The target is a nuclear transport factor 2 family protein from Pseudomonadota: MPINVLAVAEQFSAAITSLDADAVAQLYTDDLVVQSNASNDTQTKDQNIAMLRVIFGIESEHGYHDIERIPTPDGFVQIHTFKPVFTDGSSGGEARVCMVAQVRDGKICRLREFLDGAQVGVFWSRVAEASKSA
The binder is a nanobody, which starts as: QVQLQESGGGLVQPGGSLRLSCAASGSKSMYNPTGWYRQTPGNQRELVATISSDGSIKYADSLKGRFTISRENAENTVYLQMNSLKPEDTAIYYCKYEVLRFSGTIEDYWGQGTQVTVSS

The predicted pose of the binder on its target:
Amino acid sequence: MPINVLAVAEQFSAAITSLDADAVAQLYTDDLVVQSNASNDTQTKDQNIAMLRVIFGIESEHGYHDIERIPTPDGFVQIHTFKPVFTDGSSGGEARVCMVAQVRDGKICRLREFLDGAQVGVFWSRVAEASKSA
Amino acid sequence: QVQLQESGGGLVQPGGSLRLSCAASGSKSMYNPTGWYRQTPGNQRELVATISSDGSIKYADSLKGRFTISRENAENTVYLQMNSLKPEDTAIYYCKYEVLRFSGTIEDYWGQGTQVTVSS
């Protein structure tokens, strides 16, 4: 069967919004590279999953809304509103996000994220605080 | 390189007010301002106020409620409202901020500082 890249996008979003880092890890290749315009760094698979465990530990909702998807020859583009909610019920902000993913053998091998990161600065400050405790 | 813009300092008479601001520039949201410190020549930097990610606030005891720290979520900006200023508040005020690296490492940085001068 040909790889359905939109099905990979759906599985990824479902794993993320279920706050299930192990399910997300199953959707990544071992050589995954993650980039975001909010940082000068890249992430490996292990670094991404470790950060997601911290993130999911402080969230009640990851909050992907108004999702749009466009297939590409080797992956997909997903546009969504990111609106995280913490376990204490407070908002982590709200930003429109564009993700560009490359898919290999039914798994994501490269993920690039673009957003106005200032709009979710509270989210990142809470992640930073939680990372100190870990 | 971290880019941080401190502003709002200046010369003010005793009893006056100033509002300092500290924000990371551009889209770099993993830069997190966490508080304000101040320093006079020959002395160590001293805490003025901090604000935690959950909104918890700590002030230096000596400020007697004259200073208020707050956060603007939409711009990831931390403000220090300074009221009833006294000559002893004269100092360079520094924003402290942290950078969450994609590796998960957290690094602390200081802004360049803004001068506050309260003169009679």

Residue numbers simply count along each chain as shown, not by an antibody scheme. Every structure and outcome here is computed, not measured, so read each statement about binding as a prediction from models.

The site on the target combines a polar loop, N37 to Q43, with neighbouring strand residues such as V34 and Q35, and a helical surface where M51, W124, V127 and A128 offer greasy contact beside the charged K132. In the starting model, the nanobody's CDR1 reaches the loop through S27 and K28. In CDR3, F102 sits against the loop and strand, L100 lies on the greasy patch, and E98 forms a salt bridge with K132.

True or false: replacing N32 with D, S53 with N and E107 with D (N32D, S53N, E107D) strengthens predicted binding to the target. False; it is essentially unchanged, so the starting design remains the running best. In CDR1, N32 rests against the target's S125, and D32 loses that contact. In CDR2, S53 touches S125 and R126, while N53 only grazes S125. E107, in CDR3, has no steady contact before or after. The pose shifts: Y31 gains W124, S125 and A128, while S27 and K28 lose hydrogen bonds to N37 and N40. These gains and losses probably offset each other.

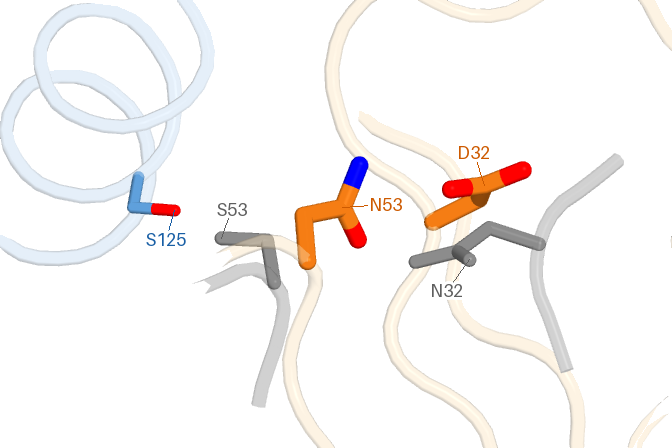
N32D and S53N near target residue S125, with the old side chains in gray, the new ones in orange and the target in blue; the old binder is laid onto the new pose. Dashes in these pictures mark polar contacts in a single prediction; the text counts only contacts that most of the models share.

Do S52A and S56R in CDR2, with T105V in CDR3, strengthen how the binder is predicted to hold the target? Yes, binding is predicted to improve, and all three replacements enter the running best. Neither S52 nor S56 has a steady contact beforehand; A52 and R56 now lightly touch the target's E129. V105, like T105, touches nothing steadily. R56 brings a positive charge near a negative one, which may help, but the contact is slight and no single replacement can be credited.

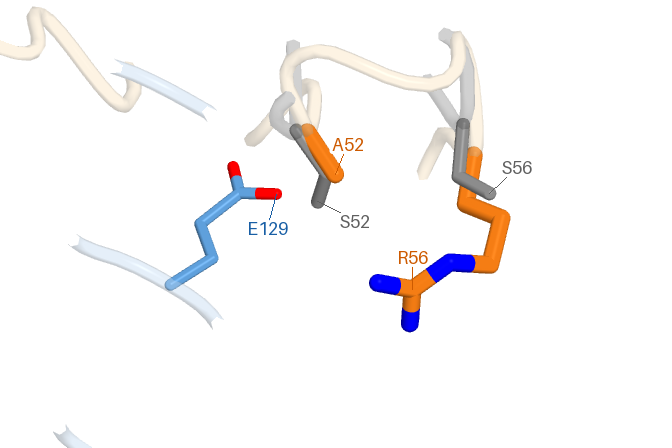
S52A and S56R, shown with target residue E129.

I wonder if you could help me understand the effect of S27A, Y31F and L100M on how well the binder recognises the target. Recognition is predicted to suffer, and the running best stays put. In CDR1, A27 loses a slight touch on G117, while F31 gains W124. In CDR3, M100 keeps L100's contacts with M51, V127 and A128 but loses W124. The pose also shifts, and N32 gives up its hydrogen bond to S125. The missing contact between residue 100 and W124 may be part of the cost, though the trio cannot be separated.

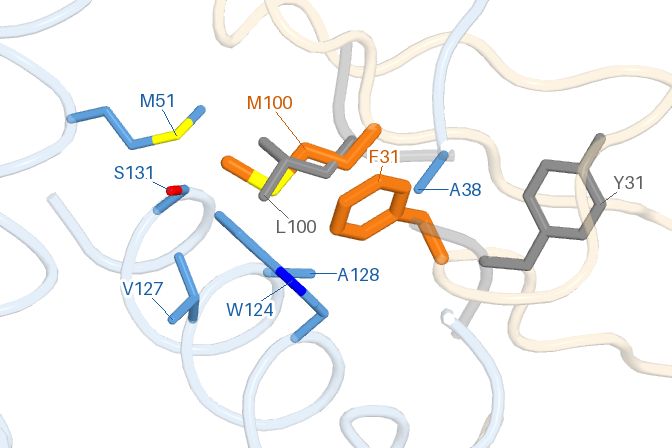
Y31F and L100M, shown with target residues A38, M51, W124, V127, A128 and S131.

Describe how the K28I, D54Q, E98Q variant binds the target compared with the running best. It is predicted to bind far more weakly, so none of the three is kept. Beforehand, K28 in CDR1 lies against A38 and hydrogen-bonds to N40, D54 in CDR2 sits near the like-charged E129, and E98 in CDR3 pairs with K132. The variant's model gives no reliable placement, so its new contacts cannot be read. One plausible cost is that isoleucine's side chain cannot hydrogen-bond as lysine's does.

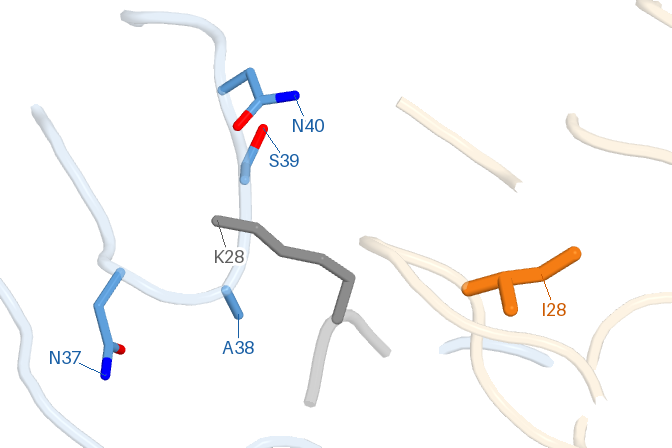
K28I near target residues N37, A38, S39 and N40, with the variant laid onto the earlier design's pose.

Is the S29Y, P33K variant a weaker or stronger partner for the target? Stronger, according to the prediction, and both CDR1 replacements join the running best. S29 gives up a hydrogen bond to the backbone of G117, and Y29 instead skims A38, S39 and D41. P33 has no steady contact, whereas K33 lies near the like-charged K132, which would not by itself be expected to help. As the pose shifts, the backbone of K28 gains hydrogen bonds to S39 and N40. Those may outweigh the contacts N32 and S53 lose at S125 and R126.

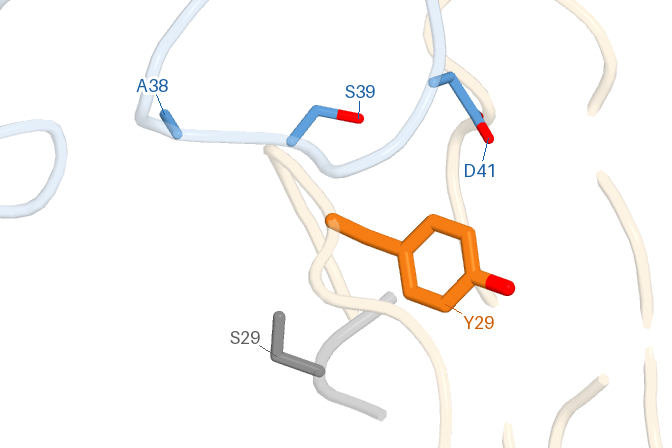
S29Y near target residues A38, S39 and D41, with the old binder laid onto the new pose.

Sorry for my English, but I want to ask: after Y29T and S103G, is the predicted binding to the target going down? Yes, it goes down, and the running best keeps Y29 and S103. In CDR1, T29 still skims A38 and S39 but no longer D41. In CDR3, S103 rests against Q47; G103, with no side chain, has a backbone-to-backbone hydrogen bond there instead. L100 gains M51, but F102 loses V34 and Q35, and that reduced aromatic contact may explain the drop.

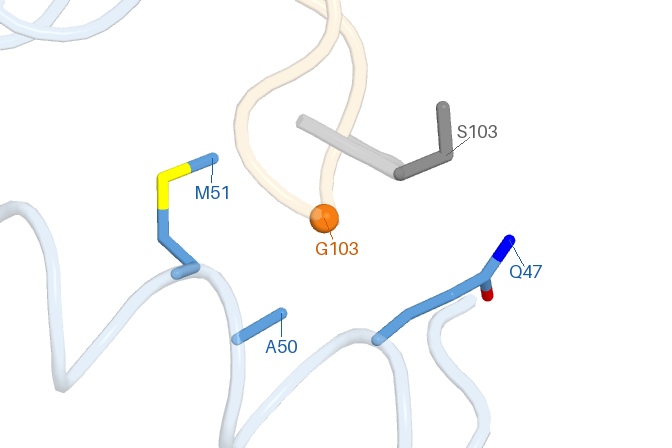
S103G, shown with target residues Q47, A50 and M51.

True or false: S27N, R101P and G104D strengthen predicted binding to the target. False; it gets much weaker, and the running best is unchanged. N27 in CDR1 stays against N40, as S27 did. In CDR3, R101 forms a salt bridge with D41, while P101 only grazes D41 and M51. D104 loses G104's light touches on M51 and S131. S103 gains a hydrogen bond to D41, but the lost charge pairing at 101 is a likely part of the damage.

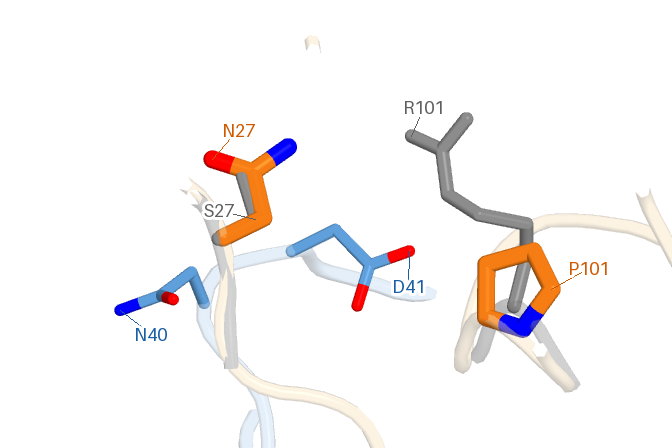
S27N and R101P, shown with target residues N40 and D41.

Do S27D, L100R and R101Q strengthen how the binder is predicted to hold the target? No, binding gets much weaker, and all three are dropped. The running best has S27 against N40, L100 against W124, V127 and A128, and R101 paired with D41. The variant cannot be placed reliably, so what replaces these contacts is unknown. A charged arginine is probably a poor substitute for leucine on that greasy patch, though the other two changes may matter as well.

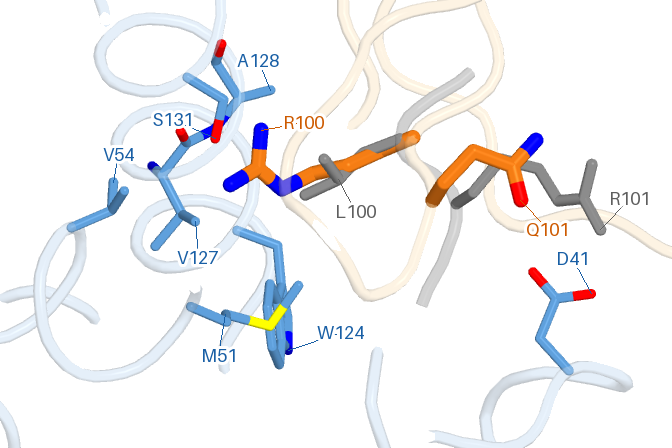
L100R and R101Q near target residues D41, M51, V54, W124, V127, A128 and S131, with the variant laid onto the earlier design's pose.

I wonder if you could help me understand the effect of S27E, R101L and I106V on how well the binder recognises the target. Recognition is predicted to suffer, and the running best stands. E27 places a negative charge near D41, also negative, while L101 loses the salt bridge to D41 and only brushes M51. V106, in CDR3, keeps A128 and K132 but loses I106's contact with S131. K28's backbone hydrogen bonds to S39 and N40 disappear too. The less favourable charge balance around D41 offers a reasonable explanation.

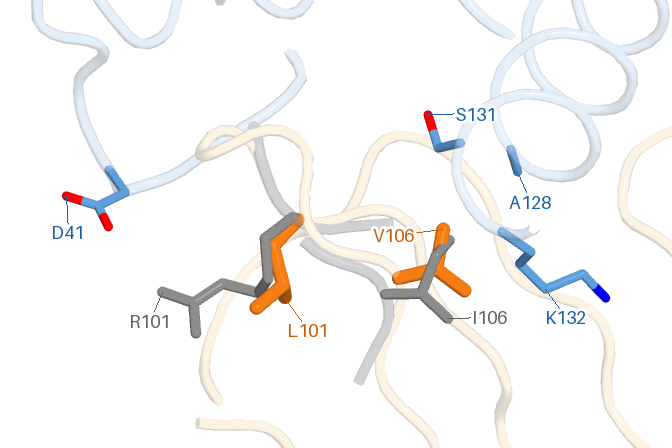
R101L and I106V, shown with target residues D41, A128, S131 and K132.

Describe how the K28H, D54S, R56Y variant binds the target compared with the running best. It is predicted to bind more weakly, so the running best keeps K28, D54 and R56. H28 holds on to the loop well, keeping its hydrogen bond to the backbone of N37 and adding a side-chain one to N40, though its backbone bond to S39 goes. In CDR2, S54 keeps G121 and a hydrogen bond to S125 but loses V122, and Y56 loses R56's salt bridge with E129. Serine's smaller size may account for the lost V122 contact, but which change costs most is unclear.

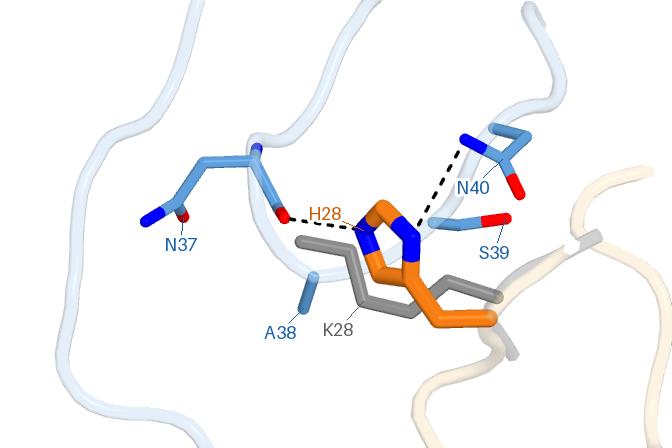
K28H, shown with target residues N37, A38, S39 and N40.

Is the Y29S, E98R, S103T variant a weaker or stronger partner for the target? Apparently neither: predicted binding is about level, and the running best stays as it is. S29 gains a backbone-to-backbone hydrogen bond with A38, while K28's backbone loses one to N40. R98 shares K132's positive charge and has no steady contact, so E98's salt bridge is gone. T103 stays against Q47 as S103 did. The new bond at 29 may help offset the loss at 98.

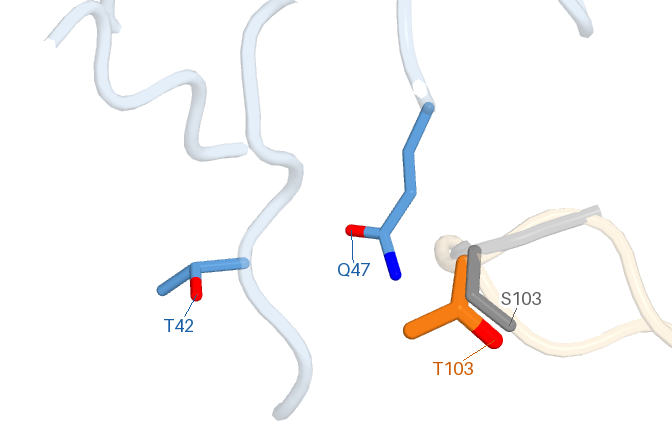
S103T, shown with target residues T42 and Q47.

Sorry for my English, but I want to ask: after Y29W, L100F and G104K, is the predicted binding to the target going down? Yes, it goes down a lot, and none of these is kept. W29 touches only A38, and lightly. F100 actually gains M51 and S131 while keeping W124, V127 and A128, and K104 adds light touches on A50 and V54. S103 also gains hydrogen bonds to D41. The contacts therefore do not explain the large drop; the added bulk may fit poorly in ways they do not show.

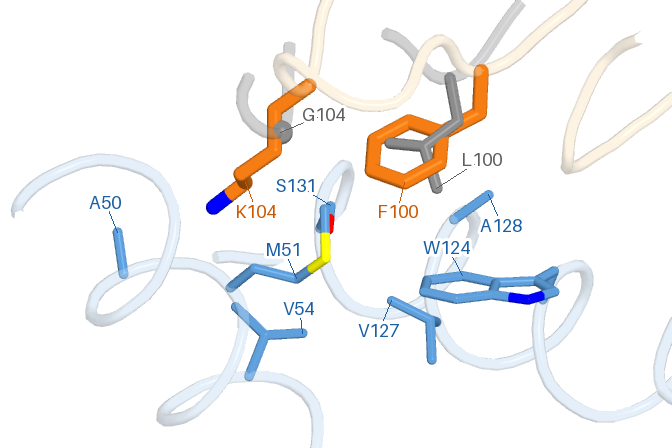
L100F and G104K, shown with target residues A50, M51, V54, W124, V127, A128 and S131.

True or false: F102G, S103G and G104K strengthen predicted binding to the target. False; it gets much weaker, and the running best retains F102, S103 and G104. Beforehand, F102 spans V34, Q35, S36, S39, D41, T42 and Q43, and its backbone hydrogen-bonds to D41 and Q43. S103 rests against Q47, and G104 grazes M51 and S131. No dependable pose emerges for the variant. Glycine has no side chain to replace the broad contact of F102, which is a likely reason.

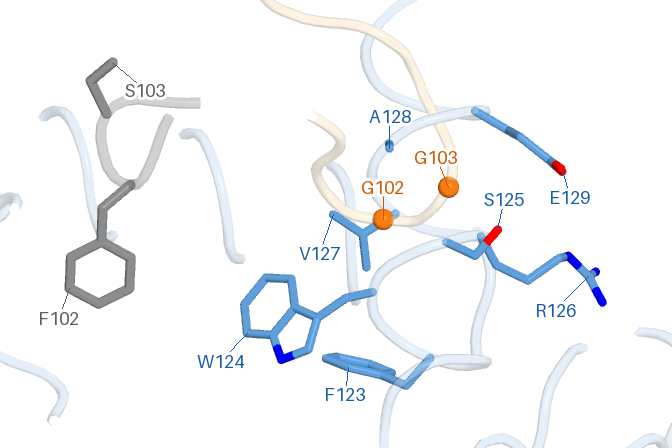
F102G and S103G near target residues F123, W124, S125, R126, V127, A128 and E129, with the variant laid onto the earlier design's pose.

Do K33G and L100Y strengthen how the binder is predicted to hold the target? No, binding gets much weaker, and the running best keeps K33 and L100. G33 removes the like charge near K132, which should not hurt in itself. Y100 keeps L100's contacts and gains M51 and S131, including a hydrogen bond to S131. Meanwhile, Y31 loses W124 and S125, and K28's backbone loses S39. The larger tyrosine may be crowding out these CDR1 contacts.

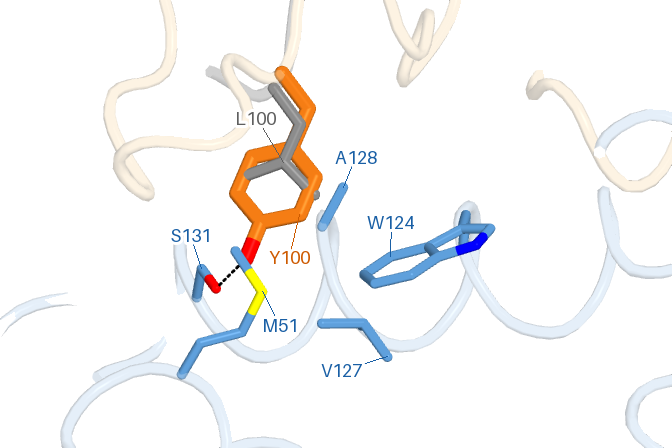
L100Y, shown with target residues M51, W124, V127, A128 and S131.

I wonder if you could help me understand the effect of Y29S, R56S and F102Y on how well the binder recognises the target. Recognition is predicted to improve, and all three replacements enter the running best. S29 again has a backbone-to-backbone hydrogen bond with A38, while K28's backbone again loses one to N40. S56 gives up the salt bridge with E129, so that pairing seems dispensable. Y102 keeps every contact F102 had. Its added hydroxyl may suit these largely polar surroundings, but no new contact shows that, and the three changes arrive together.

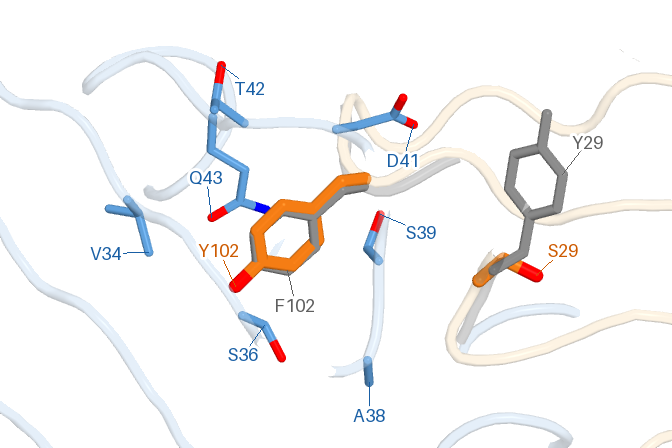
Y29S and F102Y, shown with target residues V34, S36, A38, S39, D41, T42 and Q43.

This last running best is the overall best, predicted to bind far better than the starting design. Positions 29 and 56 are back to their original serines, so the net changes are P33K, S52A, F102Y and T105V: QVQLQESGGGLVQPGGSLRLSCAASGSKSMYNKTGWYRQTPGNQRELVATIASDGSIKYADSLKGRFTISRENAENTVYLQMNSLKPEDTAIYYCKYEVLRYSGVIEDYWGQGTQVTVSS

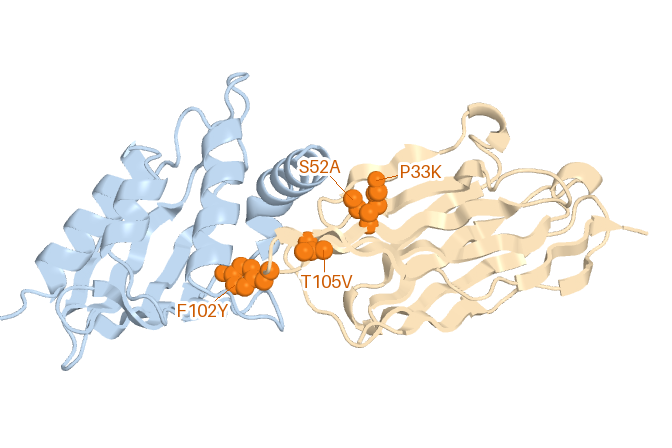
The whole final complex, with the target in pale blue, the binder in pale orange and the side chains that differ from the start as orange spheres.

What does this target want from a binder? The predictions favor a large aromatic side chain at 102, against the loop and strand: phenylalanine and tyrosine both serve, while glycine appears only in a variant that fares far worse. At 100 they favor leucine on the greasy patch; methionine, arginine, phenylalanine and tyrosine all come with losses, even when contacts grow. At 101 they favor arginine to pair with D41, since proline, glutamine and leucine all accompany weaker predictions.

K28 is worth keeping for its hydrogen bonds to the loop, and serine at 29 can add one to A38. E98 pairs well with K132, yet its loss in one level variant suggests it is not indispensable. Small S27 and G104 look safer than their tested replacements, particularly acidic residues at 27, near D41. K33 arrives with an improvement despite facing K132, so its own value is unsettled.

Because every variant changes several positions at once, these are preferences rather than proofs. The main things to avoid are bulk or charge at 100, losing the positive charge at 101, and losing the aromatic ring at 102.